Swapping side chains on a minibinder for a Nocardia enzyme

We start with a 75-residue minibinder of three helices, which rests its first and third helices against a probable F420-dependent enzyme of the PPOX class from Nocardia. Nothing here is measured: every structure and every effect on binding is a computational prediction.

The target: MALTLQERQEFLAQPHIGALAVAVAPDRAPLNVPIWYQYEPGGELWILTGVESVKLRRLRDAGRFSLMAQVLEPTVRYVTAEGPITRVEPMTDAMHREMAARYLPPDKVDPYLKFAESHGDQVAVFMRPEKWLSADLGDLSELG

The starting design: LENLFADILERANELIKRYKESEEPDLEEFFRSLYRIFEDVYREYVKNNDPEAVRKELKESARDFNRFFPLVFDF

Predicted starting complex, target first:
Amino acid sequence: MALTLQERQEFLAQPHIGALAVAVAPDRAPLNVPIWYQYEPGGELWILTGVESVKLRRLRDAGRFSLMAQVLEPTVRYVTAEGPITRVEPMTDAMHREMAARYLPPDKVDPYLKFAESHGDQVAVFMRPEKWLSADLGDLSELG
Amino acid sequence: LENLFADILERANELIKRYKESEEPDLEEFFRSLYRIFEDVYREYVKNNDPEAVRKELKESARDFNRFFPLVFDF
């Protein structure tokens, strides 16, 4: 079953690992990599990447991206959101901590942030979700 | 065991720095070296800690590392 808009937004609001997809060229497969993302229902979805990264160059060239996340519990489901990039801004310390705290246990956030300091400046890339795909197969463990 | 995750990150930073500075980077050797970091941390930490607890923390640290690795390392 496809999810409702509210269900899709609430799904992405949870810290699932995203799969970022960015177009490269007509004769090449998209760039497709795991990524942390932040999203709140009704808002823009954003990711962090280095200012010199291949990801950022491809994102700027494409002007849009797709993000998918999936889980197997409590139901087997996925959600994809895609749309245009609306802005690219320097990453603030607050953005970086917010993203890390979303995905890491509290005691691992500061070690991660110290680790990340060595990897150069980053930007936040914002996308307005305009097209959604989703499926929910339910809790299939009850079939056995 | 509270320092194990930070220790892994410190060793990984040195490995990542060497890879980024290489004129002929070898990605297969990078991942072999990354795996060896986990092996070396295991051997060091079991000297003073229960091996089962060390293995559990290493698995959790590897999981957490894989979740942010694409943020800081382009291929």
């Amino acid at each position: 079953m496809a999810l409702t808009l509210q269900e899709r937004q609430e799904f992405l609001a949870q810290p699932h690992i995203g799969a970022l997809a960015v177009a490269v060229a007509p004769d090449r497969a998209p760039l497709n990599v795991p990524i942390w993302y932040q999203y709140e229902p009704g808002g823009e979805l954003w990711i962090l990447t280095g200012v010199e990264s291949v990801k950022l160059r491809r994102l700027r060239d494409a002007g849009r991206f797709s993000l998918m996340a999936q889980v197997l519990e409590p139901t087997v489901r996925y959600v994809t959101a895609e749309g245009p990039i609306t802005r690219v801004e320097p990453m603030t310390d607050a953005m970086h901590r917010e993203m890390a705290a979303r995905y890491l246990p509290p005691d691992k956030v500061d070690p991660y942030l110290k680790f990340a300091e060595s990897h150069g400046d980053q930007v936040a890339v914002f996308m307005r979700p305009e097209k959604w795909l989703s499926a929910d197969l339910g809790d299939l463990s009850e079939l056995g | 065991l509270e320092n194990l995750f930070a220790d892994i990150l410190e060793r990984a930073n040195e490995l990542i720095k060497r890879y980024k500075e290489s004129e002929e980077p070898d990605l297969e050797e990078f991942f072999r070296s990354l795996y060896r970091i986990f092996e070396d941390v295991y051997r060091e930490y079991v000297k003073n800690n229960d091996p089962e607890a060390v293995r559990k923390e290493l698995k959790e640290s590897a999981r957490d590392f894989n979740r942010f690795f694409p943020l800081v390392f382009d291929f």

On the first helix, binder F5, L9 and I16 lie along a target helix carrying K108, P111 and F115. On the third, binder R67, F68 and L71 gather around target W36, while in the tail, binder D74 pairs with target K55. Each step swaps binder residues in the current lead, initially this design.

We begin with F5H, A6G, K20L and D64T. On the target, P111 and K108 support binder F5, while L104 and K108 meet binder D64. Binder A6 and K20 only graze the surface. Predicted affinity is lower, so the start stays. No reliable pose emerges, perhaps partly because glycine and threonine suit helices poorly.

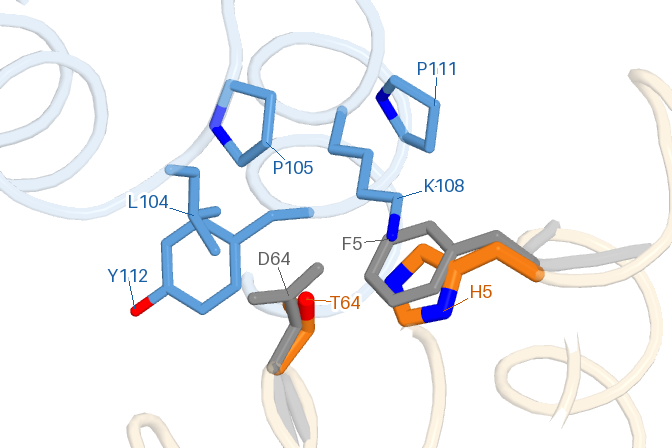
An overlay shows D64T and F5H near target L104, K108 and P111, with old side chains gray, new ones orange and target residues blue. The close-ups each come from a single predicted structure, whose polar contacts are dashed; the text follows the consensus of the predictions, so the two can differ.

Next come L9I and R67M. The leucine rests on target P111 and F115; the arginine meets target I17 and W36. This pair is computed to be unfavorable and is dropped. The variant cannot be placed with confidence, so contacts cannot tell us which swap matters.

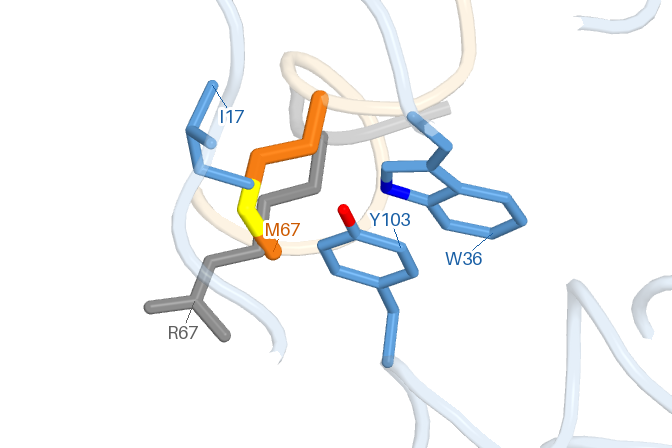
R67M appears beside target I17, W36 and Y103.

Now take L58N, D64A, L71H and V72I, all on the third helix. Binder L58 has no lasting contact, D64 makes a salt bridge to target K108, L71 touches target I35 and W36, and V72 touches target F115 and H119. The modelled interface improves, and all four enter the current lead. Binder A64 still touches target K108, H71 stays on target W36, and I72 just brushes target Y112. Contacts are mostly lost, so they do not readily explain the gain.

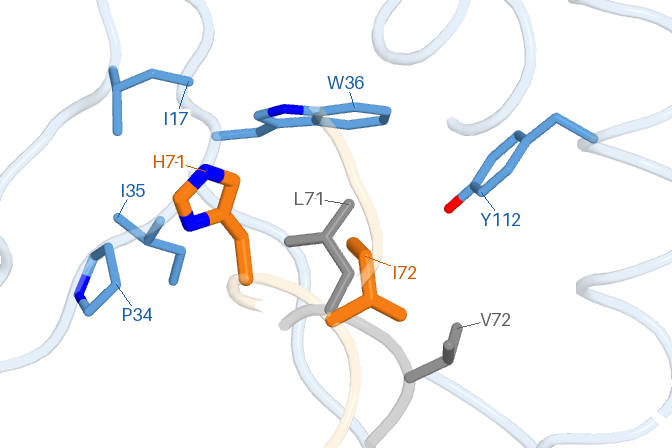
L71H and V72I are overlaid near target I35, W36 and Y112.

The following step combines N13D and F68L. The asparagine touches target F115 and hydrogen-bonds to target H119; the phenylalanine sits among target W36, Y112 and F115. The variant is predicted to bind better and becomes the current lead. Binder D13 keeps the same partners, L68 trades target F115 for L104, and K17 now reaches target H119. A smaller hydrophobic residue may settle more easily among these rings, though neither swap is tested alone.

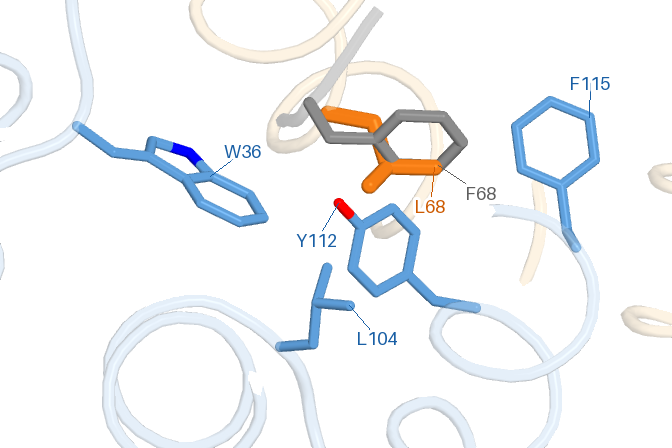
F68L is shown among target W36, L104, Y112 and F115.

Consider F5N, D13E, E57L and D74E. Binder F5 covers target K108 and P111, D13 bonds to target H119, and E57 and D74 pair with target K108 and K55, respectively. Predicted affinity is much lower, and we keep none of them. There is no dependable pose; removing both an aromatic contact and a salt bridge around target K108 is a plausible cause.

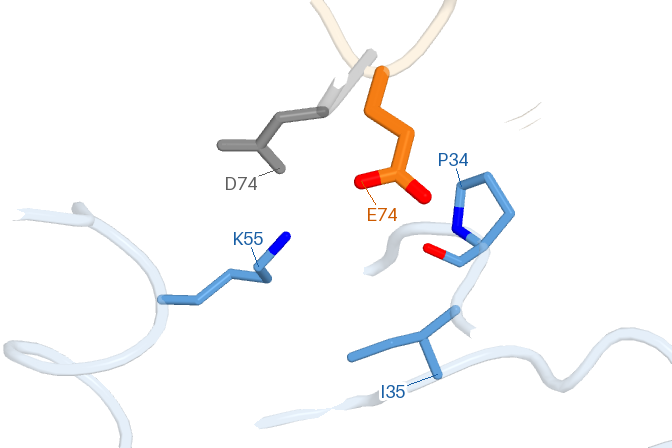
An overlay places D74E by target P34, I35 and K55.

Then come L68M and P70I. The leucine contacts target W36, L104 and Y112, and the proline lies on target I17, P34 and I35. Predicted affinity is essentially unchanged, so the current lead stands. Binder M68 touches target Y112 and F115, I70 inherits the proline's partners, and H71 loses its packing against target Y112. This looks like an even exchange of hydrophobic contacts.

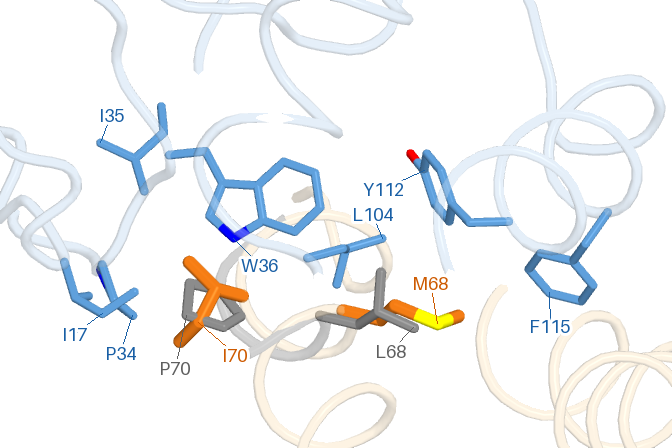
P70I and L68M are seen with target I17, P34, I35, Y112 and F115.

The next set is L4Y, L34V, R67L and P70I. Neither leucine holds a target contact. Binder R67 leans on target Y103 and bonds through its backbone to target W36, while P70 sits as before. The result is expected to be a much stronger binder, and it becomes the current lead. Binder L67 keeps the backbone bond, and I70 adds target W36 to its partners. New hydrogen bonds link binder H71 to target Q122 and binder K20 to the backbone of target H119. Hydrophobic packing may seat the helix end better, but P70I gave no net gain alongside L68M, so we cannot credit it alone.

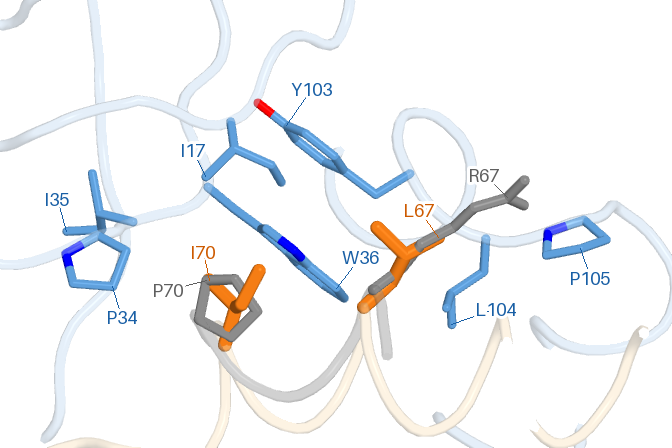
P70I and R67L are drawn with target I17, P34, W36 and Y103.

We turn to F5L, E57D, H71Y and F73Y. Binder F5 and E57 both engage target K108, and F73 skims target K55. Binder H71 now nestles against target W36, L48 and Y112, hydrogen-bonding to Y112 and Q122 there. The set is computed to be strongly unfavorable and is discarded. Its pose is uncertain, but tyrosine may be too large for the histidine's site, and aspartate too short for the salt bridge.

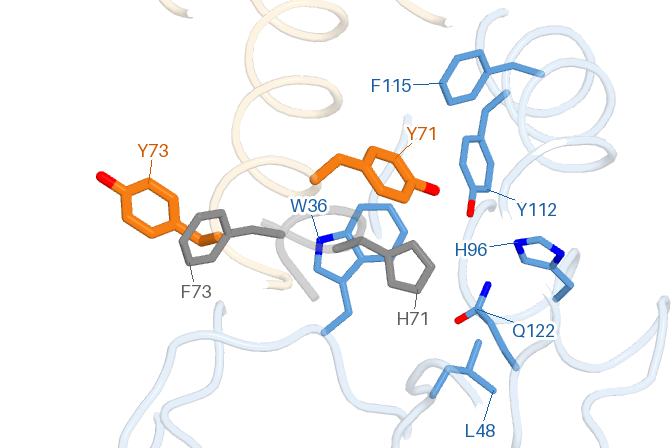
H71Y and F73Y are overlaid near target W36, L48, Y112 and Q122.

What about F5W, A6M, A64I and L67V? Binder F5 and, faintly, A6 meet target P111, A64 touches target K108, and the L67 backbone bonds to target W36. The modelled interface deteriorates sharply, leaving the current lead in place. Yet binder W5 gains a bond to the backbone of target K108, M6 rests on target P111, and I64 reaches target P105. Those additions may be outweighed as binder V67 lacks the backbone bond and H71 loses its bond to target Q122.

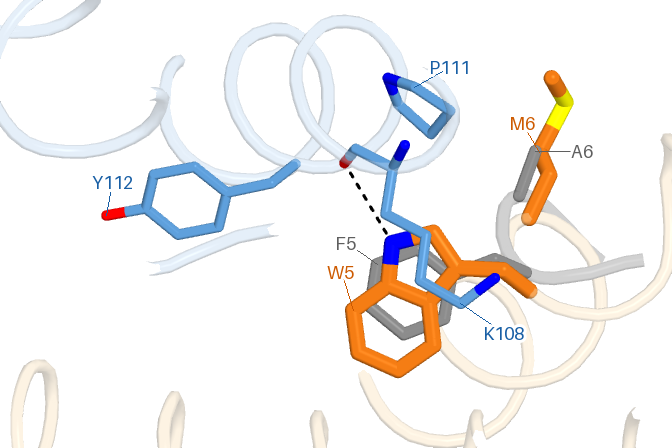
F5W and A6M appear against target K108, P111 and Y112.

Another step brings L9V, E60Q, H71V and D74H. Binder L9 lies on target P111 and F115, E60 sits near the like-charged target D107, and H71 bonds to target Y112 and Q122. Binder D74 engages target T49, G50 and K55. This variant is predicted to bind far worse and is set aside. With no trustworthy pose, we can only infer that losing the polar links at 71 and 74 outweighs any relief of charge repulsion.

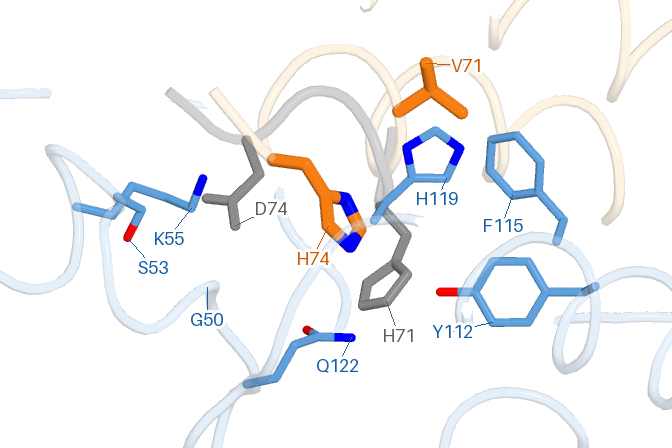
D74H and H71V are shown with target G50, K55, Y112 and Q122.

D50P and P51L alter the entrance to the third helix, where neither residue keeps contact with the target. Predicted affinity is far lower, so both are dropped. No convincing placement is found. Shifting a proline changes where the backbone is constrained, which could disturb how the helix begins.

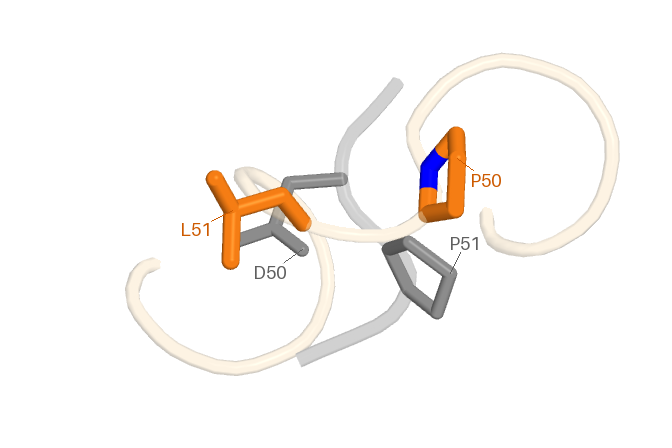
An overlay shows P51L and D50P, with no target residue close enough to draw.

Now we combine A64I with three reversions, N58L, I70P and H71L. Binder N58 has no regular partner, A64 touches target K108, and I70 and H71 both meet target W36. The computed effect is highly unfavorable, and the current lead is retained. Binder I64 reaches target L104 and P105, but P70 keeps only target P34, L71 keeps only target W36, and L67 loses its backbone bond. Thinner packing and lost hydrogen bonds probably contribute.

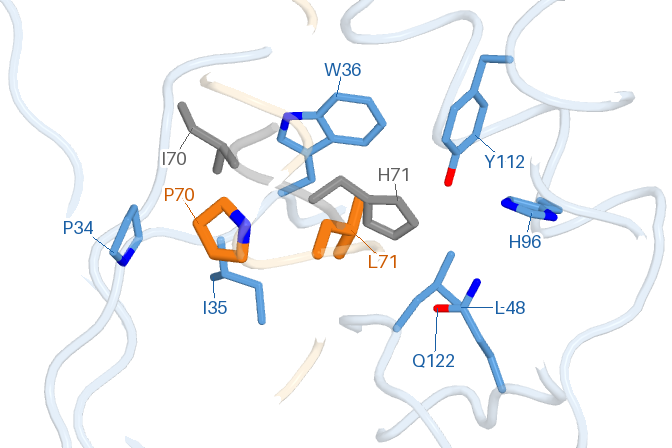
H71L and I70P sit near target P34, W36, Y112 and Q122.

Next are K20E, L68P, F73W and F75W. Binder K20 bonds to the backbone of target H119, L68 touches target Y112, and F73 grazes target K55. Binder F75 lies on target L31 and V54, pairing backbones with target V54 and K55. We expect a much weaker binder and carry nothing forward. The pose is unresolved; a helix-breaking proline within the contact surface is one likely culprit.

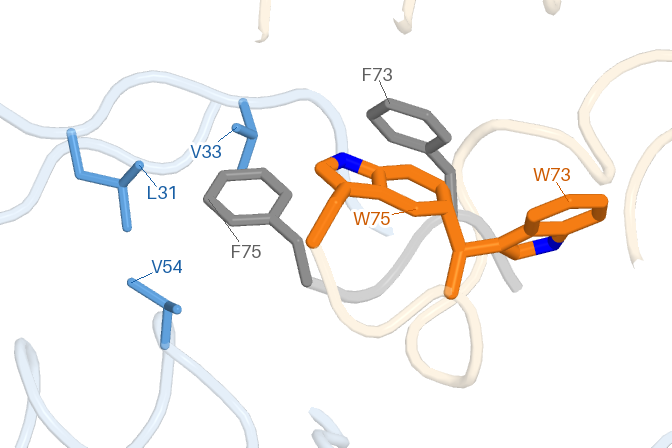
F75W and F73W are drawn beside target L31, V33 and V54.

Take D13G, K20E, I70P and H71D. Binder D13 and K20 both bond to target H119, while I70 and H71 flank target W36. The modelled interface deteriorates greatly, and the swaps are rejected. Binder G13 and E20 lose those bonds, and I16 and K17 also let go of target H119. Binder D71 bonds to target Y112 and H119 but, like P70, misses target W36. Both helices seem to lose part of their hold.

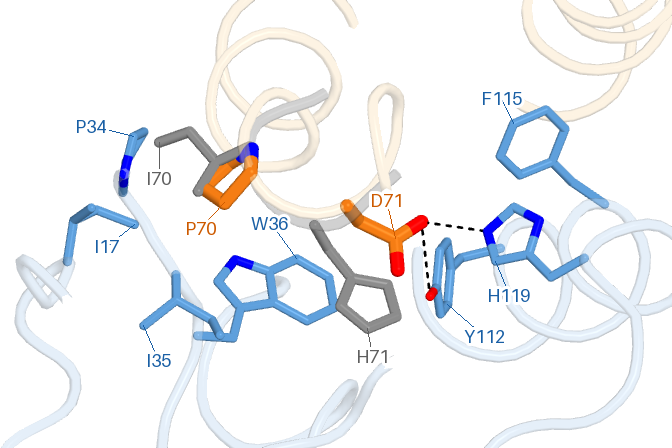
H71D and I70P appear with target P34, W36, Y112 and H119.

We move to K17H, E60S, S61E and H71L. Binder K17 rests on target S118 and H119, E60 is near target D107, S61 brushes target K108, and H71 bonds to target Y112 and Q122. Predicted binding is much worse, so the current lead holds. No pose is dependable, though leucine's inability to make the histidine's hydrogen bonds may matter.

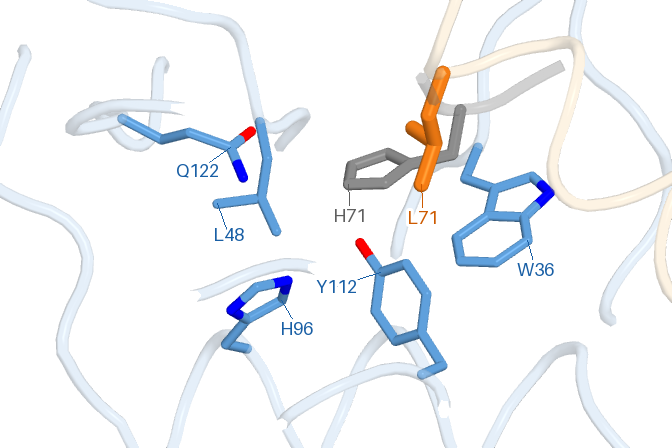
H71L is shown among target W36, L48, Y112 and Q122.

F31G and I37V fall on the second helix, and neither old residue consistently touches the target. The pair is computed to be very unfavorable and is not kept. The new residues also stay off the interface, while binder L68 gains target L104 and H71 loses its bond to target Q122. Smaller side chains, glycine especially, may weaken the fold supporting the contact helices.

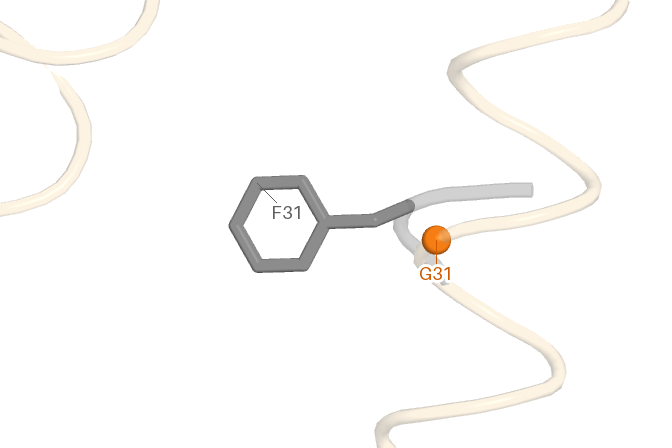
F31G is shown, with no target residue within drawing range.

The best design overall therefore comes from the seventh step. It carries L4Y, N13D, L34V, L58N, D64A, R67L, F68L, P70I, L71H and V72I, has a confidently modelled interface, and is predicted to bind far better than the start.

Its sequence: LENYFADILERADELIKRYKESEEPDLEEFFRSVYRIFEDVYREYVKNNDPEAVRKENKESARAFNLLFIHIFDF

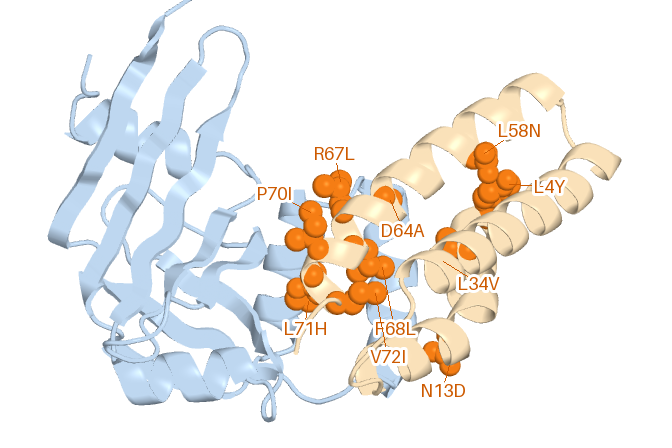
The whole final complex has the target in pale blue, the binder in pale orange, and side chains that differ from the start as orange spheres.

So what does this target want? Since the swaps come in groups, each preference is an inference. The predictions favor aliphatic side chains at binder 67, 68 and 70, around target W36 and Y112, with histidine at 71 to combine ring packing with hydrogen bonds to target Y112 and Q122. They favor keeping hydrophobic binder F5, L9 and I16 along target P111 and F115, and polar D13 and K20 by target H119. Acids at binder 57 and 74 answer target K108 and K55, and binder F75 covers target L31 and V54.

The predictions argue against branched threonine or isoleucine at binder 64, replacing H71, putting glycine or proline within helices, and shifting the proline that opens the third helix. They favor preserving the supporting fold, even where it does not touch the target.